An antibody aimed at this site on Escherichia coli NusB, a transcription antitermination protein, faces a mixed chemical problem. The largely helical surface is rich in carboxylates, which are costly to pull away from water, yet among them lie a tyrosine, small nonpolar side chains and an arginine. All structures and binding effects described here are computed, and none is measured in a laboratory.

Target sequence: MKPAARRRARECAVQALYSWQLSQNDIADVEYQFLAEQDVKDVDVLYFRELLAGVATNTAYLDGLMKPYLSRLLEELGQVEKAVLRIALYELSKRSDVPYKVAINEAIELAKSFGAEDSHKFVNGVLDKAAPVIRPNKK

Starting antibody Fv: VH: EVQLVQSGAEVKKPGESLKISCKGSGYTFTAYAIGWVRQMPGKGLEWMGIIFPERGVARYSPSFQGQVTISADKSITTAYLQWSSLKASDTAMYYCARAGRRYSLDYWGQGTLVTVSS VL: DIVMTQTPLSSPVTLGQPASISCRSSQSLLSLYGFNALSWLQQRPGQPPRLLIYDASNRYSGVPDRFSGSGAGTDFTLKISRVEAEDVGVYYCMQSLEAPHTFGGGTKVEIK

Modelled complex:
């Protein structure tokens, strides 16, 4: 369909969620500003909006999915790692059209692109434990 | 308290340039967008555009794209509206306003009356 | 562009009586987050506009409770329960769902 445009939508979502997590602004206002300020002509904008809305309206649920598998408090996570995990868990739990391996692999790539040197290992470690509980059939 | 203080009234001739200012205080200037609104004599409100001061990105209504320049200097918490060549039809009241929640315009400047006549 | 249509254009009202102003948008203002991106502004004679209502129904800080907003989707209403002399002016609805933001044409409230 448009895998590259969806990948760019996830990349935009990490950045917008990072900003949201650091501010007291409502996610709707963060979304508006992001789309106003950024060049999005190669981005699946509808999917970007879906990811932001899906994460922001389900944040407590998504955080609950990862908490049993964190070695430290949720508040101690890096902001990139938190955003990447929230996106991946949203896709795994709410987007059956996103294949299990795609959601995990995209999260690892986001962590490599935006996170610290070892962020992708941390993200992978959490998802290895959380993802099978969310999708036991791994599809 | 949040305040937006605009530069004073201007009387200009067609063809002259003009840059009017809007100084924000009492809040974190870079945390909010600033909109510009035109009100022609006896008419309603028209959204001209908006600026995000942190990165200096402006967006314009199609009616004003290419007609004005919106800018900001975050070091002095000031937004600007500027014409390179004024027309008589630019005669209007110009307001700046802070975009708050849902980009509602929650604080307004006092307005700058621009009169352009030959 | 989203077109905002206000009615009536003028609303002469007896002091102490209610006023009702309608705003209709050319497309739904309901966001993915469940709010309607519609605000109401008041402009008293010789003054800048001031925000009364945001998100269709939320009164802004310092706005008297005689002002109320209602509606969703494409149809919105501002009501003044008992008009006072200081309520004279022009009232505008504005959508901020997407750029360019657009205003209704205004409704003049005046005492008859």
């Amino acid at each position: 369909m448009k895998p590259a445009a969806r990948r760019r939508a996830r990349e935009c979502a990490v950045q917008a969620l990072y900003s949201w997590q650091l501010s007291q602004n409502d996610i709707a206002d963060v979304e508006y500003q992001f789309l106003a300020e950024q060049d999005v002509k190669d981005v699946d904008v509808l999917y970007f909006r879906e990811l932001l809305a899906g994460v922001a309206t389900n944040t407590a649920y998504l955080d609950g999915l990862m908490k049993p598998y964190l070695s430290r408090l949720l508040e101690e996570l890096g902001q990139v790692e938190k955003a990447v995990l929230r996106i991946a868990l949203y896709e795994l739990s709410k987007r059956s059209d996103v294949p299990y391996k795609v959601a995990i692999n995209e999260a690892i790539e986001l962590a490599k692109s935006f996170g610290a040197e070892d962020s992708h290992k941390f993200v992978n470690g959490v998802l290895d434990k959380a993802a099978p509980v969310i999708r036991p059939n791994k599809k | 308290e949040v305040q937006l203080v605009q530069s004073g009234a201007e009387v200009k001739k067609p063809g002259e340039s003009l840059k009017i200012s809007c100084k924000g205080s009492g809040y974190t200037f870079t945390a909010y967008a600033i909109g510009w609104v035109r009100q022609m004599p006896g008419k309603g409100l028209e959204w001209m555009g908006i600026i995000f001061p942190e990165r200096g990105v402006a967006r314009y209504s199609p009616s004003f794209q290419g007609q004005v320049t919106i800018s900001a200097d975050k070091s002095i918490t000031t937004a600007y509206l500027q014409w390179s060549s004024l027309k008589a039809s630019d005669t209007a009241m110009y307001y700046c306003a802070r975009a708050g929640r849902r980009y509602s315009l929650d604080y307004w400047g006092q307005g700058t009356l621009v009169t352009v006549s030959s | 562009d989203i077109v905002m249509t206000q009615t009536p254009l003028s609303s002469p009202v007896t002091l102490g009586q209610p006023a009702s102003i309608s705003c209709r948008s050319s497309q739904s203002l309901l966001s993915l987050y469940g709010f309607n991106a519609l605000s109401w502004l008041q402009q008293r004679p010789g003054q800048p506009p001031r925000l009364l209502i945001y998100d269709a129904s939320n009164r802004y800080s310092g706005v008297p409770d005689r002002f109320s907003g209602s509606g969703a989707g494409t149809d919105f209403t501002l009501k003044i329960s008992r008009v006072e002399a200081e309520d004279v002016g022009v009232y505008y609805c504005m959508q901020s769902l997407e750029a360019p933001h657009t205003f209704g044409g205004g409704t003049k409230v005046e005492i008859k």

HC and LC mark the antibody's heavy and light chains, each numbered sequentially rather than by an antibody scheme. Residues without a chain label belong to NusB. Each round mutates the template, the best design so far.

## Round 1: LC H101E

LC H101, in CDR-L3, lies against Y32 and hydrogen-bonds to it. Think of LC H101E as a predicted upgrade to binding, and as the new template. Glutamate keeps both interactions and may accept the tyrosine's hydrogen bond more readily. Other contacts shift too, with LC E98 gaining a salt bridge to R49.

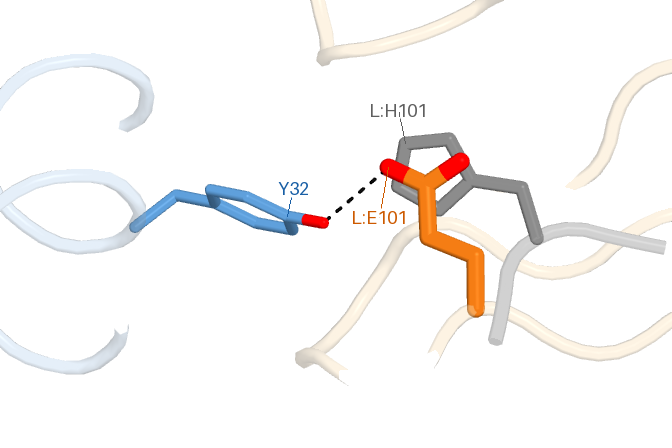
LC H101E beside Y32, with the old side chain gray, the new one orange and target residues blue. Here and below, any dashes link polar atoms that lie close in one sampled model; the description keeps to bonds found in a majority of the models.

## Round 2: HC Y103F

HC Y103, in CDR-H3, rests against D29 and Y32. Scoring HC Y103F suggests about the same predicted binding, so the template stays. Phenylalanine keeps both contacts and adds Q33, and the hydroxyl seems dispensable in this setting.

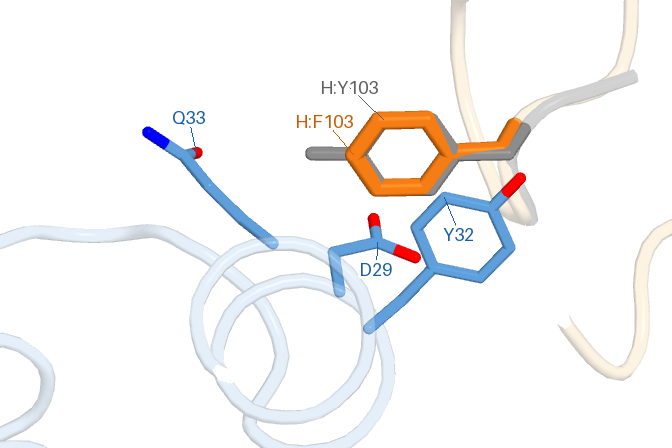
HC Y103F with D29, Y32 and Q33.

## Round 3: HC R55K, Y103F, S104R and LC A56G

HC R55, in CDR-H2, forms a salt bridge with E37, and HC Y103 touches D29 and Y32. HC S104 and LC A56 have no stable target contact. Together, the mutations are expected to weaken binding and are dropped.

Lysine keeps the bridge, but HC F103 loses D29, and R49 loses LC E98 while HC R59 comes close. Repulsion between those arginines may contribute, though no single mutation can be blamed.

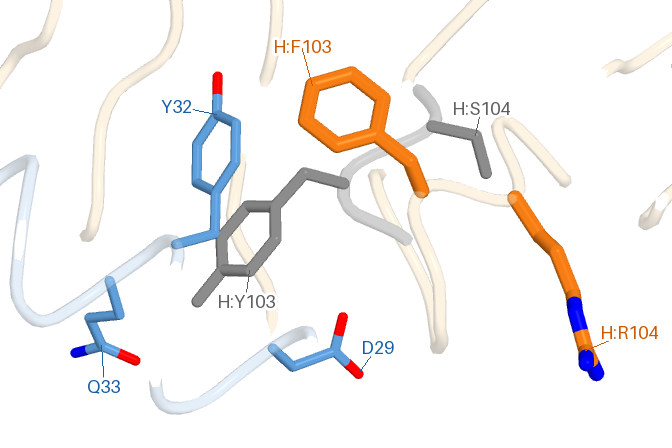
HC Y103F and S104R with D29, Y32 and Q33.

## Round 4: HC R55N, A58T, A99L and Y103F

This set replaces the E37 partner, HC R55, and the ring against D29 and Y32, HC Y103, plus two alanines without steady target contacts. Predicted binding afterward: sharply reduced, so the template stands. No reliable bound arrangement emerges, leaving the cause unresolved.

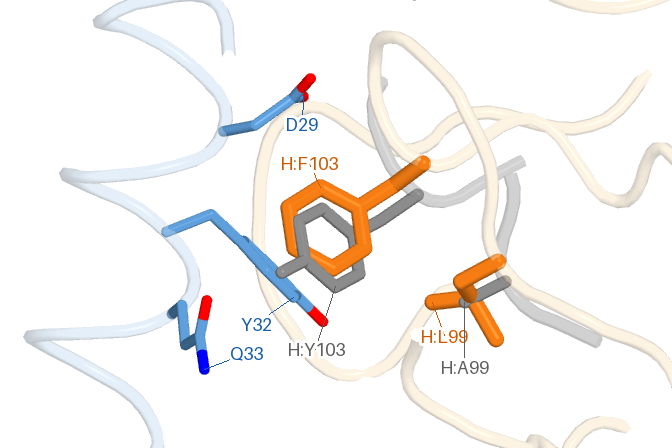
HC Y103F and A99L with D29, Y32 and Q33.

## Round 5: LC A56G

LC A56G removes a CDR-L2 methyl group that makes no lasting contact with NusB. The computed verdict is an equivalent binder, and the template is retained. Glycine changes no contacts, so the methyl probably matters little.

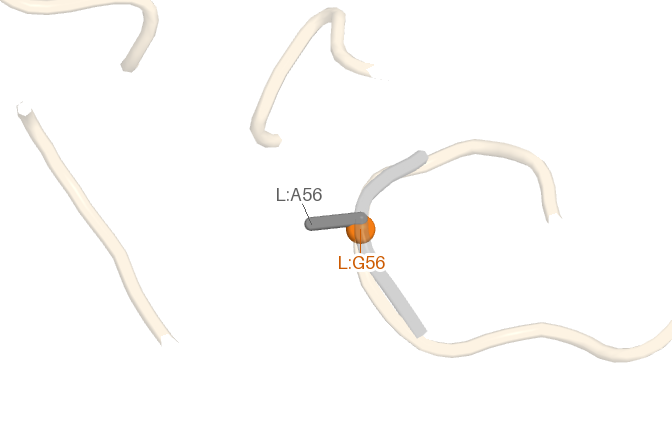
LC A56G, with no target residue close enough to draw.

## Round 6: HC R55K, A99P, Y103F and LC A56G

HC R55 pairs with E37 and HC Y103 meets D29 and Y32, while neither alanine engages NusB. Think of this combination as a slight predicted upgrade. All four mutations enter the template.

HC K55 only grazes E37 and Q38, HC F103 keeps Y32, and HC F52 regains that tyrosine. HC P99 has no steady target contact, but proline restricts the backbone and may help shape CDR-H3.

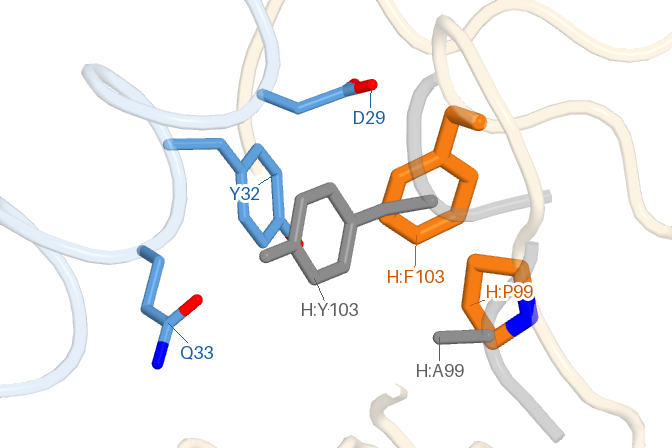
HC Y103F and A99P with D29, Y32 and Q33.

## Round 7: LC E101H

LC E101 touches Y32 and hydrogen-bonds to it. Scoring the return to histidine suggests far poorer predicted binding, so glutamate stays. Histidine makes the same contacts, which therefore cannot explain the gap. As in round 1, a charged acceptor may make the stronger hydrogen bond.

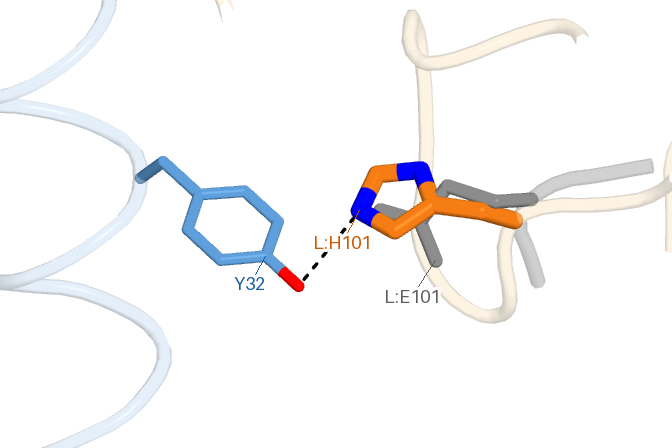
LC E101H with Y32.

## Round 8: HC K55D

HC K55 just brushes E37 and Q38. HC K55D is expected to weaken binding greatly and is discarded. Aspartate puts its negative charge against E37, and HC F52 loses that contact. Repulsion is the likely cause, so even a marginal position can be sensitive to charge.

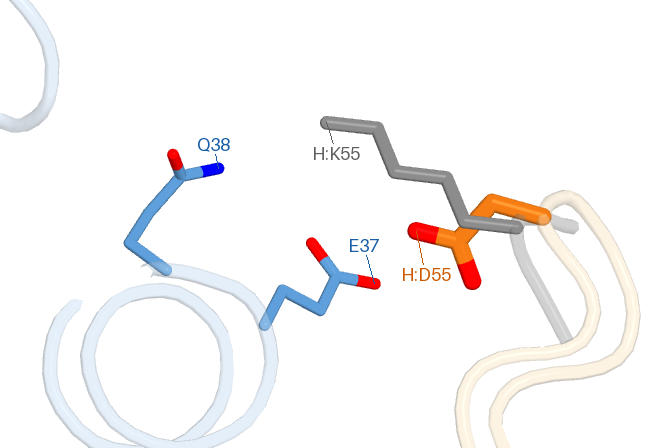
HC K55D with E37 and Q38.

## Round 9: HC F52L, R101K, R102K and LC Y33M

HC F52 covers Y32, Q33, A36 and E37, and both arginines form salt bridges with D26. LC Y33 lies on I27, A28 and A53 and hydrogen-bonds to E31. Modelled binding after these mutations: greatly reduced, and none is kept.

The complex cannot be placed with confidence. Preserving charge and hydrophobicity may not make up for losing flat rings and guanidinium groups, but the individual effects are unknown.

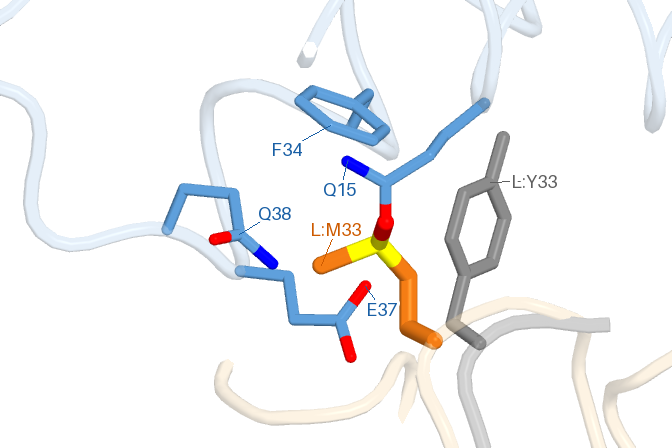
LC Y33M with Q15, F34, E37 and Q38, the old binder laid onto the new pose.

## Round 10: LC L32Y

LC L32, in CDR-L1, leans on R49 and A53. The computed verdict on LC L32Y is an impaired binder, so leucine remains. Tyrosine reaches the same residues, but neighboring LC Y33 shifts its packing from E31 toward A56. The larger ring may disturb the loop's fit.

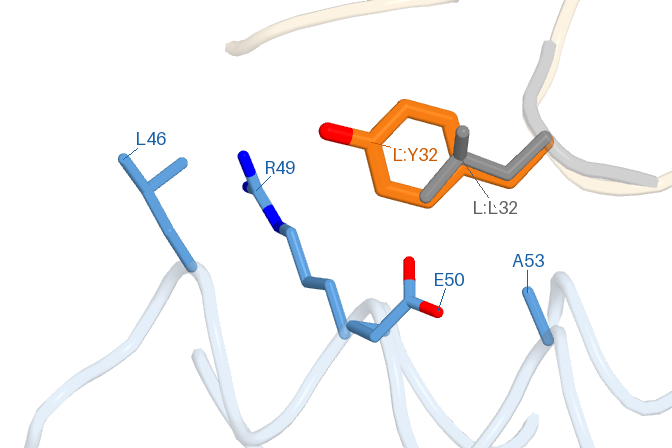
LC L32Y with L46, R49, E50 and A53.

## Round 11: HC F52T, R102H and LC Y33R, F35K

HC F52 sits on the patch around A36, and HC R102 holds D26 and D29. LC Y33 bonds to E31 and shares A28 with LC F35. Think of this set as a large predicted downgrade, which leaves the template unchanged. No dependable pose results, plausibly because three rings and an arginine disappear together.

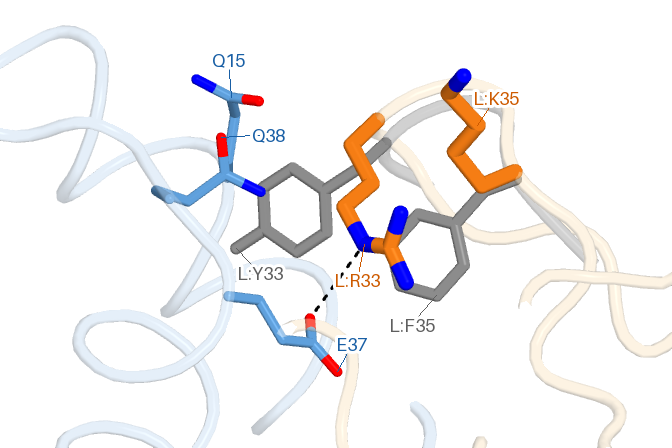
LC Y33R and F35K with Q15, E37 and Q38, the old binder laid onto the new pose.

## Round 12: HC F103Y

HC F103 contacts Y32. Scoring HC F103Y suggests much poorer predicted binding, and phenylalanine is retained. Tyrosine adds hydrogen bonds to the backbone of A28 and Y32, while HC R102 loses its packing against D26.

The same two residues tie in round 2, so the surrounding mutations apparently matter. Perhaps the proline-containing loop accommodates the hydroxyl only at a cost that the new bonds do not repay.

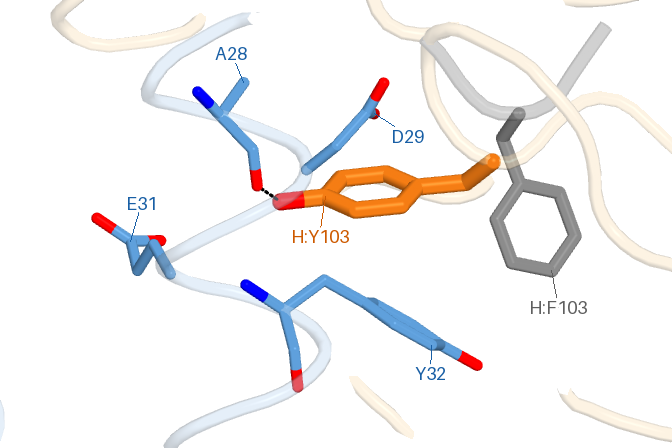
HC F103Y with A28, D29, E31 and Y32.

## Round 13: HC R59L

HC R59, in CDR-H2, touches A36 and hydrogen-bonds to the L35 backbone. HC R59L is expected to leave binding about as it is and is not adopted. Leucine keeps A36 without the hydrogen bond, which may be worth little or be offset by gains elsewhere.

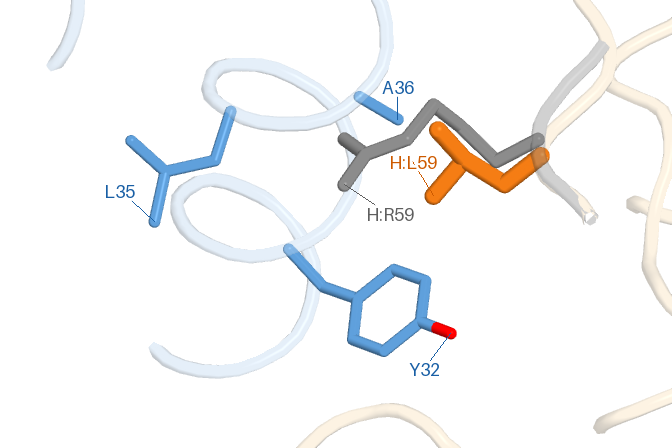
HC R59L with Y32, L35 and A36.

## Round 14: LC F35V

LC F35, in CDR-L1, covers A28. Predicted binding after LC F35V: reduced, so the ring stays. Valine makes no steady target contact, probably because it is too short to reach the alanine.

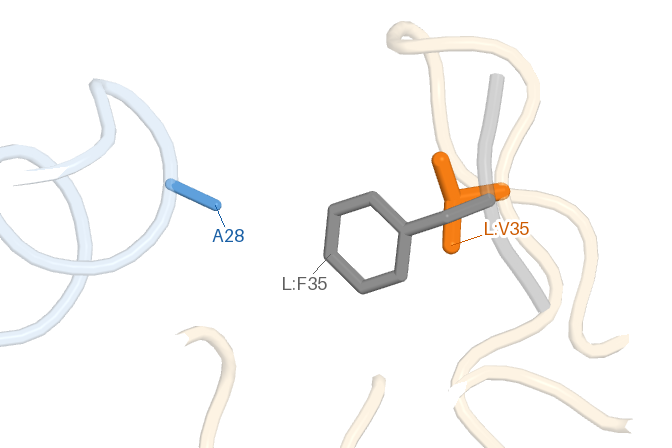
LC F35V with A28.

## Round 15: HC F52H

HC F52, in CDR-H2, spans Y32, Q33, A36 and E37. The computed verdict on HC F52H is a severely impaired binder, which is set aside. Histidine loses Q33, HC V57 loses E37, and LC E101 lets go of Y32. A smaller, polar ring seems to unsettle contacts across both chains.

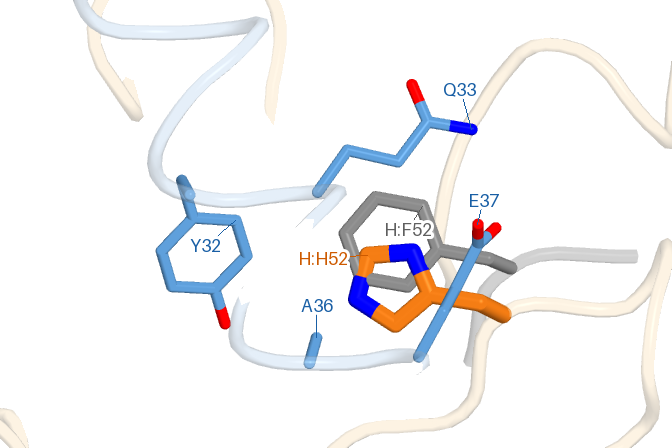
HC F52H with Y32, Q33, A36 and E37.

## Round 16: HC S104R

HC S104, in CDR-H3, has no stable contact with NusB. Think of HC S104R as a predicted upgrade, carried into the template. Arginine has no steady contact either, but HC I50 now meets Y32, LC L32 reaches E50, and the LC L97 backbone bonds to R49. Loop adjustment or attraction to the acidic surface could be responsible.

The poorer round 3 variant differs from this one only in lacking HC A99P. That isolates a benefit of proline in this background and suggests that the arginine may depend on it.

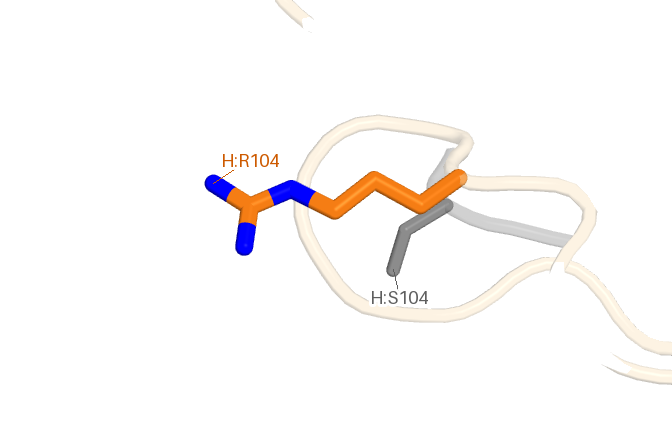
HC S104R, with no target residue close enough to draw.

## Round 17: HC R59Y

In this template, HC R59 simply rests on A36. Scoring HC R59Y suggests essentially unchanged predicted binding, so arginine stays. Tyrosine also touches A36, a contact that quite different side chains can apparently supply.

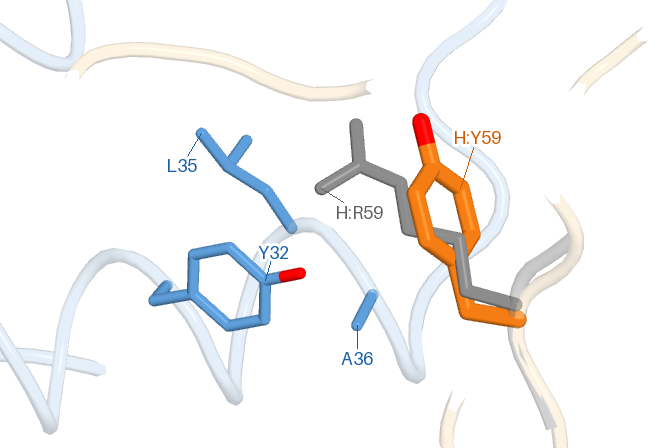
HC R59Y with Y32, L35 and A36.

## Round 18: HC F52Y, R102N and LC F35I, E98Q

HC F52 covers the patch around A36, HC R102 engages D26 and D29, LC F35 meets A28, and LC E98 pairs with R49. These mutations are expected to weaken binding greatly and are rejected. The pose is too uncertain to interpret, though neutralizing two salt-bridge partners while altering two rings is plausibly costly.

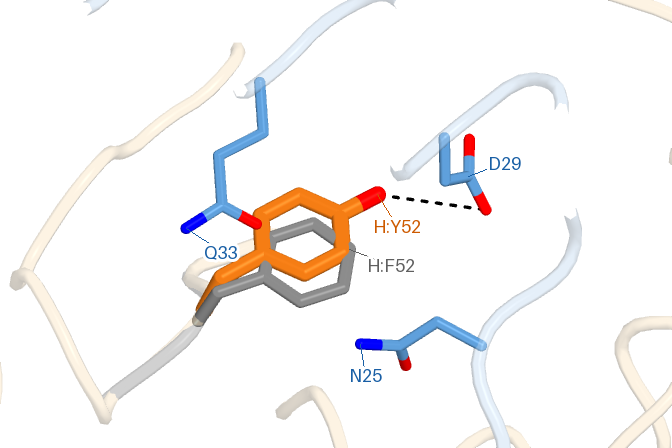
HC F52Y with N25, D29 and Q33, the old binder laid onto the new pose.

## Round 19: HC F52D

HC F52D replaces the ring lying over Y32, Q33, A36 and E37. Modelled binding afterward: far lower, so the template holds. Aspartate hydrogen-bonds to Q33 but gives up the other packing and sits near E37. Lost nonpolar surface and charge repulsion probably both count.

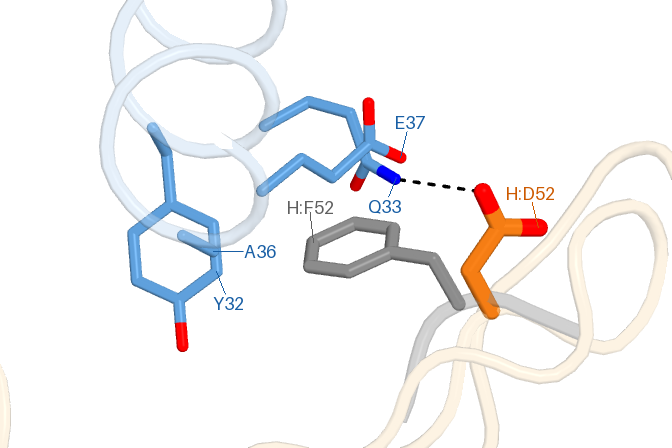
HC F52D with Y32, Q33, A36 and E37.

## What NusB wants from a binder

The best design is the round 16 template, predicted to bind far better than the start. It carries HC R55K, A99P, Y103F and S104R, with LC A56G and H101E.

Final sequence: VH: EVQLVQSGAEVKKPGESLKISCKGSGYTFTAYAIGWVRQMPGKGLEWMGIIFPEKGVARYSPSFQGQVTISADKSITTAYLQWSSLKASDTAMYYCARPGRRFRLDYWGQGTLVTVSS VL: DIVMTQTPLSSPVTLGQPASISCRSSQSLLSLYGFNALSWLQQRPGQPPRLLIYDGSNRYSGVPDRFSGSGAGTDFTLKISRVEAEDVGVYYCMQSLEAPETFGGGTKVEIK

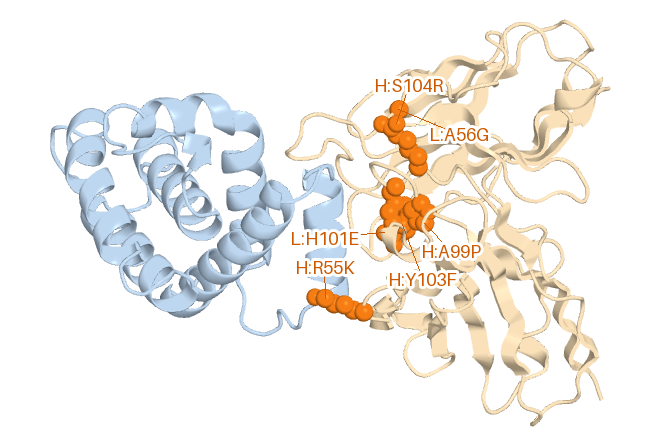
The final complex, with NusB pale blue, the antibody pale orange and side chains that differ from the start as orange spheres.

The predictions favor surrounding Y32 with phenylalanines at HC 52 and 103 and a hydrogen-bonding glutamate at LC 101. In CDR-H3, they favor proline at HC 99 together with arginine at HC 104, although neither steadily touches the target. In CDR-L1, they prefer leucine at LC 32 and a ring at LC 35 that reaches A28.

Complementary polar groups complete the modelled interface: HC R101 and R102 at D26, LC Y33 at E31, and LC E98 at R49. These are mutated only in groups, so their separate worth is uncertain. HC 59 is tolerant, accepting arginine, leucine or tyrosine.

The predictions disfavor acids near E37 at HC 52 or 55, histidine at HC 52 or LC 101, a hydroxyl at HC 103 in the proline-containing loop, and replacing several aromatic and charged contacts at once.